Design review of a minibinder against a tail fibers protein

The target is a tail fibers protein, or possibly one domain of it. Its binding site consists mostly of loops, along with a short helical stretch and a few strand residues.

Target sequence: MSDVKTKKGTSIQNDGLFATKPIITLNLSSPTKEIRLLHVESQKYIRLIGTYTTDEIKIDMATGKITQNGRNILGDLDMVNSRYFELLPGKNTLQCDNATITTDFREVYL

The starting binder has 81 residues in three helices: MERLPPFLSRELSERIVEYLGTLAEAYLEDPKFTEKQFRKAVRNFIKAKPELSKKQKKEVRREFRKEFRKLIREAKRRRRQ

In silico complex, binder last:
């Protein structure tokens, strides 16, 4: 049994019983050459190195796909230091400078 | 083989294989652009590990390419099912 949720912002409550792999959408507010999306509770982050303007970046934690305005940018990933992450049961805190964060995830119950 | 190449940790090698698998799926949809992404990924990996010798850098390039090609073949096989 599960529900699909969309949440904007940096504080994401997962009321399910299990960790879940979200899709995170970043909308950049100004140009940058580095994107760092941190999950505070696990200290895991996704780091992207490139040239970004006012772009939409989507990160699918389940498949590992990363897109910029719909186009694959997986080559931008710092695969040495990046870790895909899950939303843990309870409070999850996301940090990404220079972006608004929208999180789509499934809450899984018994 | 069990790792890619043997001087990389098992943990890192497993993450690389997962990463290359995701690239392999993208390759089936856009081969030319994904090839560009693969080359960028290898370049960035080598830059991130400056302690690698010249020989080790060659091995990274060769072994990542080999694994990427293997994963592309596996992805093609899955799509035929």
């Amino acid at each position: 049994m599960s529900d699909v949720k969309t949440k904007k912002g940096t504080s994401i409550q997962n009321d399910g019983l299990f960790a879940t792999k979200p899709i995170i959408t970043l909308n950049l507010s100004s140009p940058t050459k580095e994107i760092r999306l941190l999950h505070v509770e696990s200290q895991k982050y996704i780091r992207l190195i490139g040239t970004y303007t006012t772009d939409e970046i989507k990160i699918d934690m389940a498949t590992g796909k990363i897109t910029q305005n719909g186009r694959n940018i997986l080559g931008d990933l710092d695969m040495v230091n990046s870790r895909y992450f899950e939303l843990l049961p309870g409070k999850n805190t996301l940090q990404c400078d220079n972006a608004t964060i929208t999180t789509d995830f499934r809450e899984v119950y018994l | 083989m069990e790792r890619l190449p043997p001087f990389l940790s098992r943990e890192l090698s497993e993450r690389i294989v997962e990463y290359l698998g995701t690239l392999a799926e993208a390759y089936l949809e856009d081969p030319k652009f994904t090839e560009k992404q693969f080359r960028k990924a290898v370049r960035n990996f080598i830059k991130a590990k400056p302690e690698l010798s010249k020989k080790q850098k060659k091995e990274v390039r060769r072994e990542f390419r080999k694994e990427f090609r293997k994963l592309i073949r596996e992805a093609k096989r899955r799509r035929r099912q």

At the site, the target offers hydrophobic L74, L77, M79 and V80, accessible backbone around G75, and charged R71, D76 and R83. The binder meets them with its first two helices. Structures and binding outcomes here all come from a computer model, and none was measured in the lab. Each round makes one or two swaps in the working design, the best so far, and is compared with it.

1. R62->K changes a binder residue on helix 3 that has no lasting contact with the target. Predicted affinity is essentially unchanged, and R62 stays. The lysine makes no steady contact either, and keeping a positive charge away from the interface probably alters little.

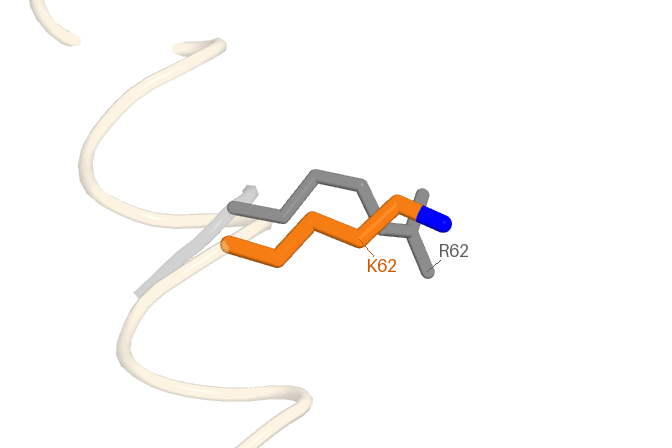
R62->K, with no target residue near enough to draw; close-ups show the old side chain in gray, the new in orange and target residues in blue. Throughout, dashed lines are the polar contacts of just the one model drawn; the description keeps to bonds found in a majority of the models.

2. A26->K on helix 1 comes with F64->I on helix 3; the original residues only graze target N72 and M79, respectively. By the model, this variant is far less likely to bind, and it is dropped. It cannot be placed reliably on the target. Lysine may crowd the interface, or losing phenylalanine may loosen the helical bundle, but the two effects cannot be separated.

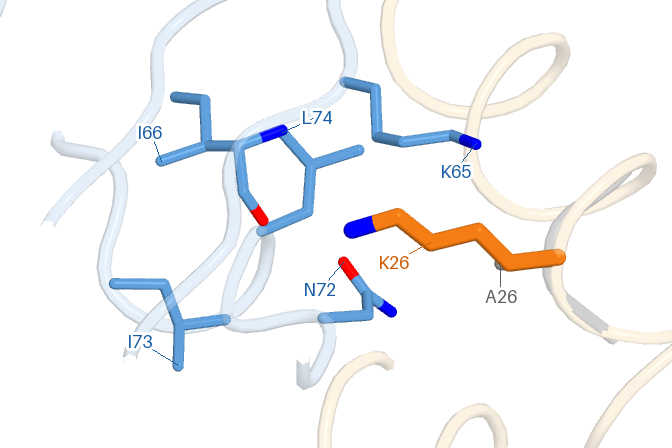
A26->K, overlaid on the earlier design's pose, with target K65, I66, N72, I73 and L74.

3. F45->Y adds a hydroxyl to a helix 2 ring that rests against target M79 and V80. The swap is expected to reduce affinity, so F45 remains. Tyrosine reaches the same residues, and the contacts alone do not explain the loss. Its polar hydroxyl may be costly to bury against this hydrophobic patch.

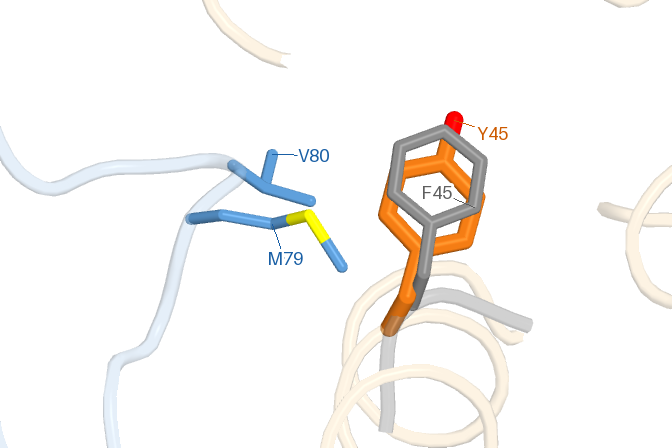
F45->Y beside target M79 and V80.

4. R15->A shortens a helix 1 residue that hydrogen-bonds to the backbone of target M79 and lies against target R83, despite their like charges. The variant is expected to be a weaker binder and is set aside. Alanine still touches R83 but loses the hydrogen bond. That bond seems to matter more than relief from charge repulsion, even with new contacts from binder L12, F33 and Q37.

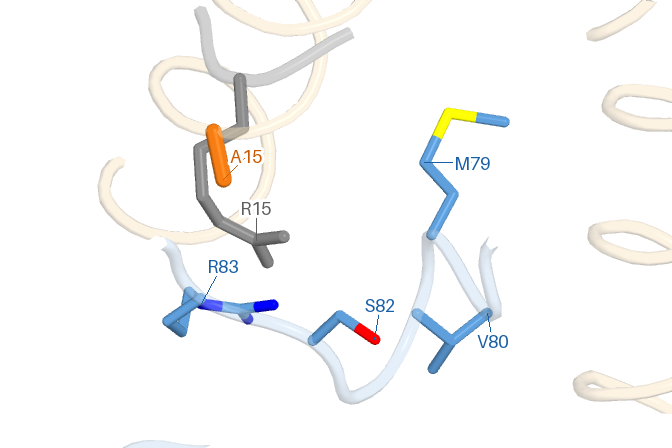
R15->A with target M79, V80, S82 and R83.

5. L12->R on helix 1 is paired with N44->H on helix 2. The leucine lightly touches target M79 and V80, and the asparagine skims target G75. Together the swaps are expected to reduce affinity sharply, and neither is kept. H44 bonds to the G75 backbone and R12 only brushes V80, while binder R15 loses its bond to M79 and binder D30 its salt bridge to target R71. A new charge beside the hydrophobic patch may shift helix 1, though histidine could also contribute.

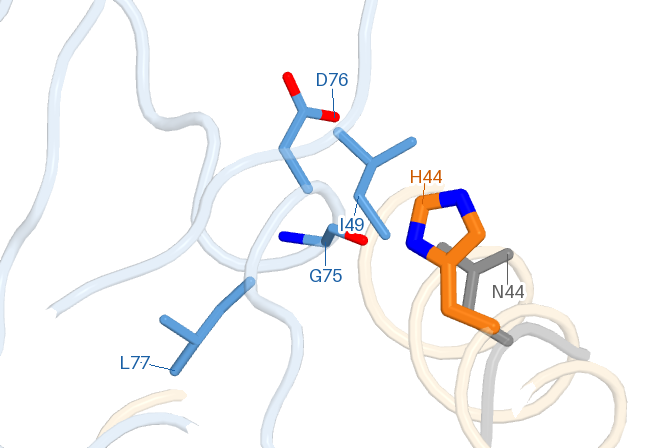
N44->H with target I49, G75, D76 and L77.

6. A41->V and N44->E both alter helix 2, where the two original residues make glancing contact with target G75, and A41 also with target M79. The model finds binding much less likely, and the working design stands. With no dependable placement, there are no new contacts to read. Glutamate might be repelled by target D76, or valine, which branches close to the backbone, might suit the helix poorly.

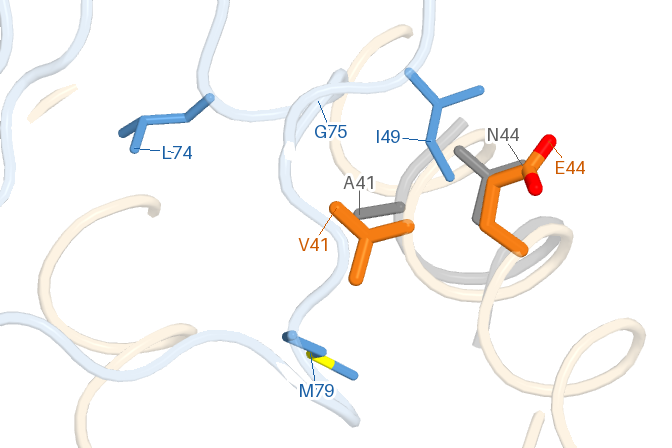
A41->V and N44->E with target I49, L74, G75 and M79.

7. A41->I enlarges the alanine that grazes target G75 and M79, while F45->E replaces the ring lying on target M79 and V80. A far weaker binder is expected, so both swaps are discarded. The model settles on no trustworthy complex. Putting a charge against hydrophobic residues is a plausible cause, although isoleucine's share is unknown.

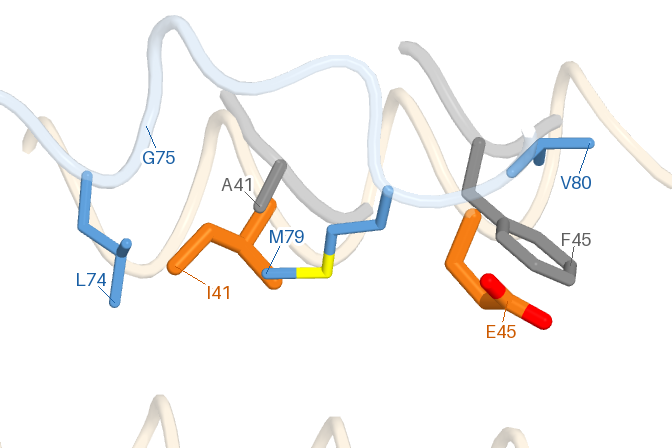
A41->I and F45->E with target L74, G75, M79 and V80.

8. E11->D on helix 1 and K40->Q on helix 2 change the salt-bridge partners of target R83 and D76, respectively. The pair is expected to reduce affinity and is not carried forward. D11 keeps its bridge, while Q40 hydrogen-bonds to D76 and the backbone of target G75. These neutral bonds may not repay the lost charge pairing, or the shorter aspartate may reach R83 less comfortably.

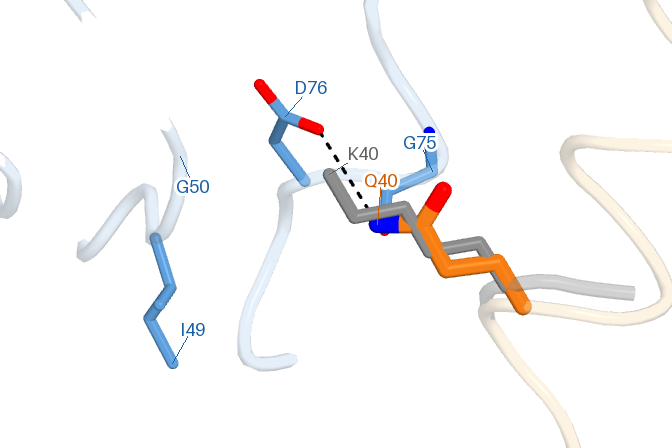
K40->Q with target I49, G50, G75 and D76.

9. L71->S puts a small polar residue on the binder's helix 3, where leucine makes no steady target contact. By the model, the variant is more likely to bind, and it becomes the working design. Serine has no lasting contact either, so the interface does not explain the gain. An indirect effect on how the helices sit together is possible.

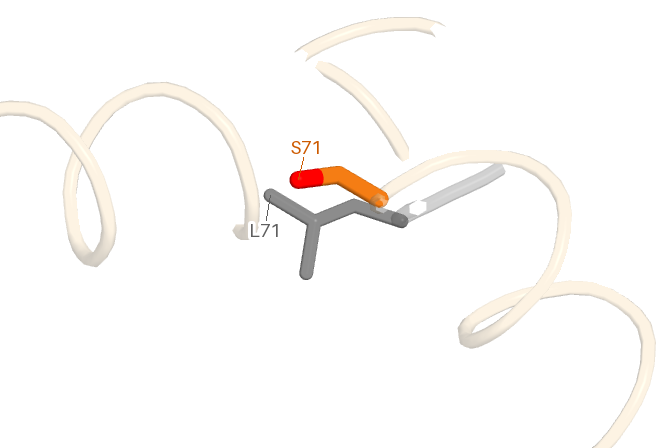
L71->S on the binder, with no target residue close enough to be drawn.

10. Y19->T on helix 1 accompanies A41->L on helix 2. The tyrosine covers target L74, L77 and M79 and bonds to the L74 backbone, while the alanine just reaches target G75 and M79. The combination is expected to enhance affinity, and both swaps are kept. T19 still meets L74 and M79, without the hydrogen bond, and L41 fits against G75, L77 and M79. Binder Q37 now bonds to the L74 backbone, and binder T22 reaches target K65. Leucine may fill room that tyrosine vacates, but neither swap is tested alone.

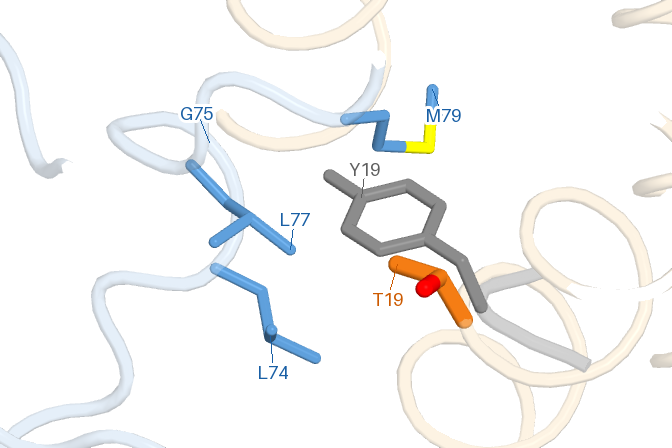
Y19->T with target L74, G75, L77 and M79.

11. R15->W replaces the arginine that now bonds to the backbones of target M79 and S82 and leans on target R83. A large drop in affinity is predicted, and R15 stays. Tryptophan keeps backbone bonds to both and spreads over target L77, M79, S82, R83 and Y84, while binder T22 loses touch with target K65. The contacts hardly explain so large a loss; perhaps the rigid ring displaces helix 1.

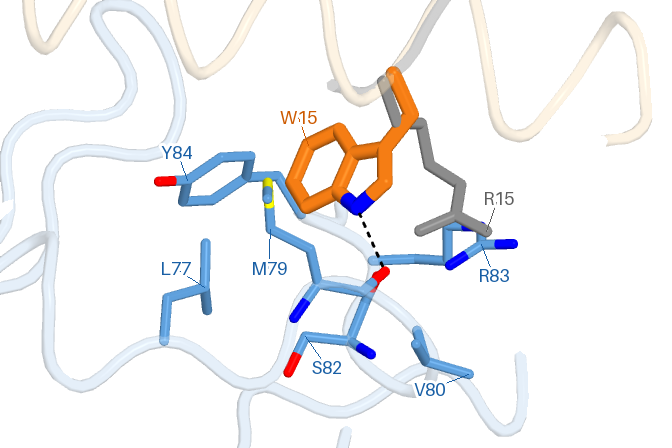
R15->W with target L77, M79, V80, S82, R83 and Y84.

12. E11->D shortens the partner of target R83, and L41->G removes the side chain nestled against target G75, L77 and M79. The model rates this variant less likely to bind, and it is dropped. D11 holds the salt bridge, but G41 scarcely reaches the target and binder I16 loses M79, although binder A26 gains contact with target N72. Glycine probably leaves a gap and makes the helix more flexible; aspartate may add to the cost.

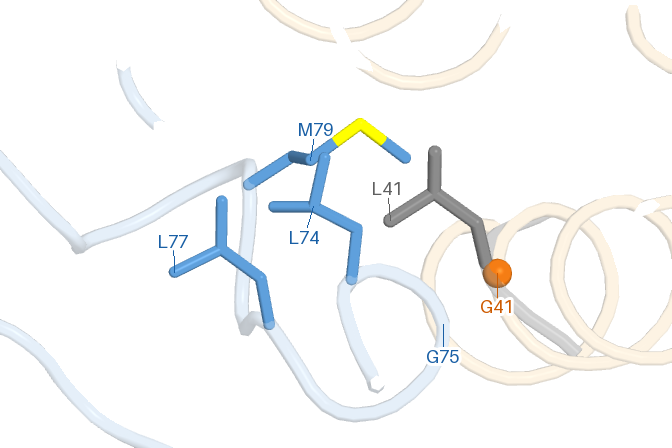
L41->G with target L74, G75, L77 and M79.

13. F33->E and A48->L lie at opposite ends of helix 2, where phenylalanine rests on target R71 and alanine on target V80. The result is expected to be a stronger binder and becomes the working design. L48 spans target I49, D78 and V80, E33 only skirts target R71 and N72, and binder Q37 gains packing and a backbone bond at N72. Leucine's wider coverage may help, as may a negative charge near R71, but the credit cannot be divided.

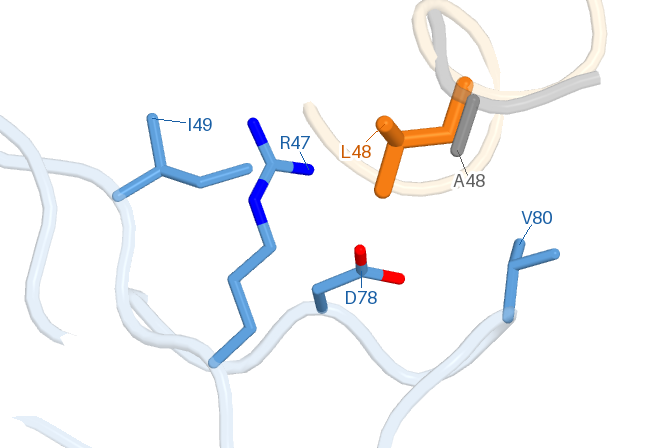
A48->L with target R47, I49, D78 and V80.

14. T19->I makes the binder residue touching target L74 and M79 more hydrophobic. Binding is about as likely as before, by the model, so T19 is retained. Isoleucine also reaches target L77, which may add little because binder L41 already covers it.

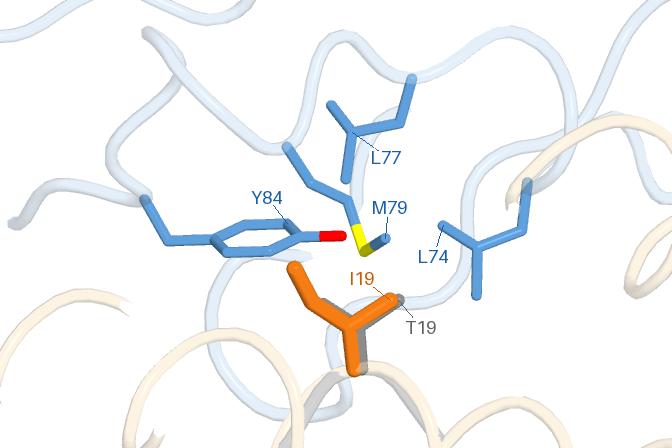
T19->I with target L74, L77, M79 and Y84.

15. E11->Q neutralizes the salt-bridge partner of target R83, and K49->W changes a binder loop residue lying against target V80. These swaps are expected to reduce affinity and are left behind. W49 touches only V80, Q11 has no steady contact, and binder R15 loses its backbone bonds to target M79 and S82. The salt bridge may help hold R15 beside the like-charged R83, though an effect of tryptophan is not excluded.

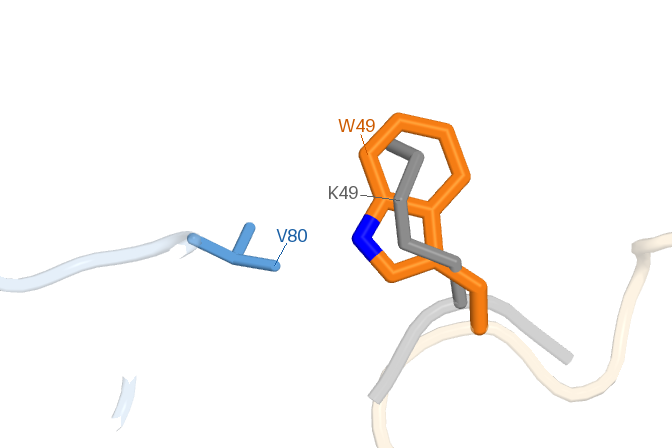
K49->W beside target V80.

16. E11->W replaces the acid paired with target R83, and F45->K replaces the ring on target M79 and V80. The variant is expected to be a much weaker binder and is not adopted. No reliable bound arrangement emerges. Losing the salt bridge and bringing a charge to the hydrophobic patch could each contribute.

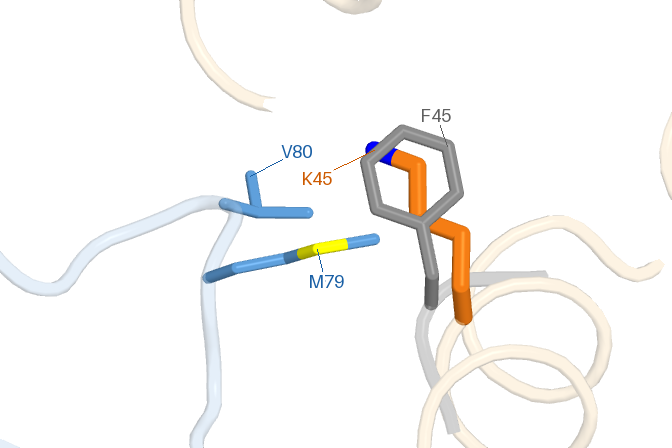
F45->K beside target M79 and V80.

The best design overall is the one from round 13, carrying Y19->T, F33->E, A41->L, A48->L and L71->S. Its interface is modelled with confidence, and it is expected to be a far stronger binder than the start.

Final sequence: MERLPPFLSRELSERIVETLGTLAEAYLEDPKETEKQFRKLVRNFIKLKPELSKKQKKEVRREFRKEFRKSIREAKRRRRQ

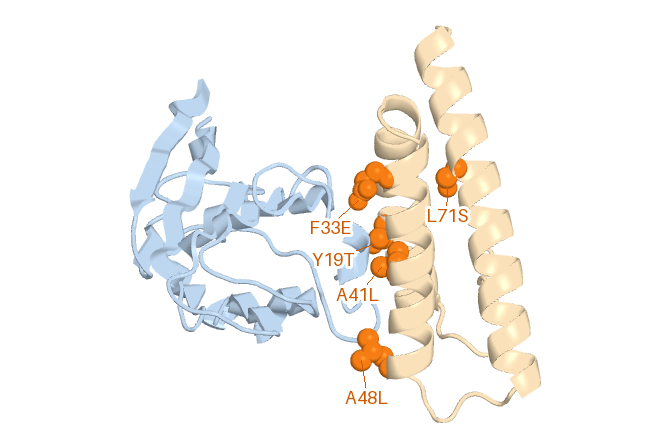
The whole final complex, with the target pale blue, the binder pale orange and side chains that differ from the start as orange spheres.

The predictions favor hydrophobic cover for target L74, L77, M79 and V80. Helix 2 supplies it with leucine at binder position 41, phenylalanine at 45 and leucine at 48, supported by I16 and L23 on helix 1. With L41 present, threonine or isoleucine serves about equally at binder position 19.

Around that core, the favored binder has polar anchors: E11 paired with target R83, K40 paired with target D76, and R15, T22, Q37 and N44 bonding to the target's backbone. The predictions argue against alanine or tryptophan at binder position 15 and tyrosine at 45. On the less direct evidence of paired swaps, they also disfavor a charge at 45, glycine at 41, and replacing E11, K40 or N44.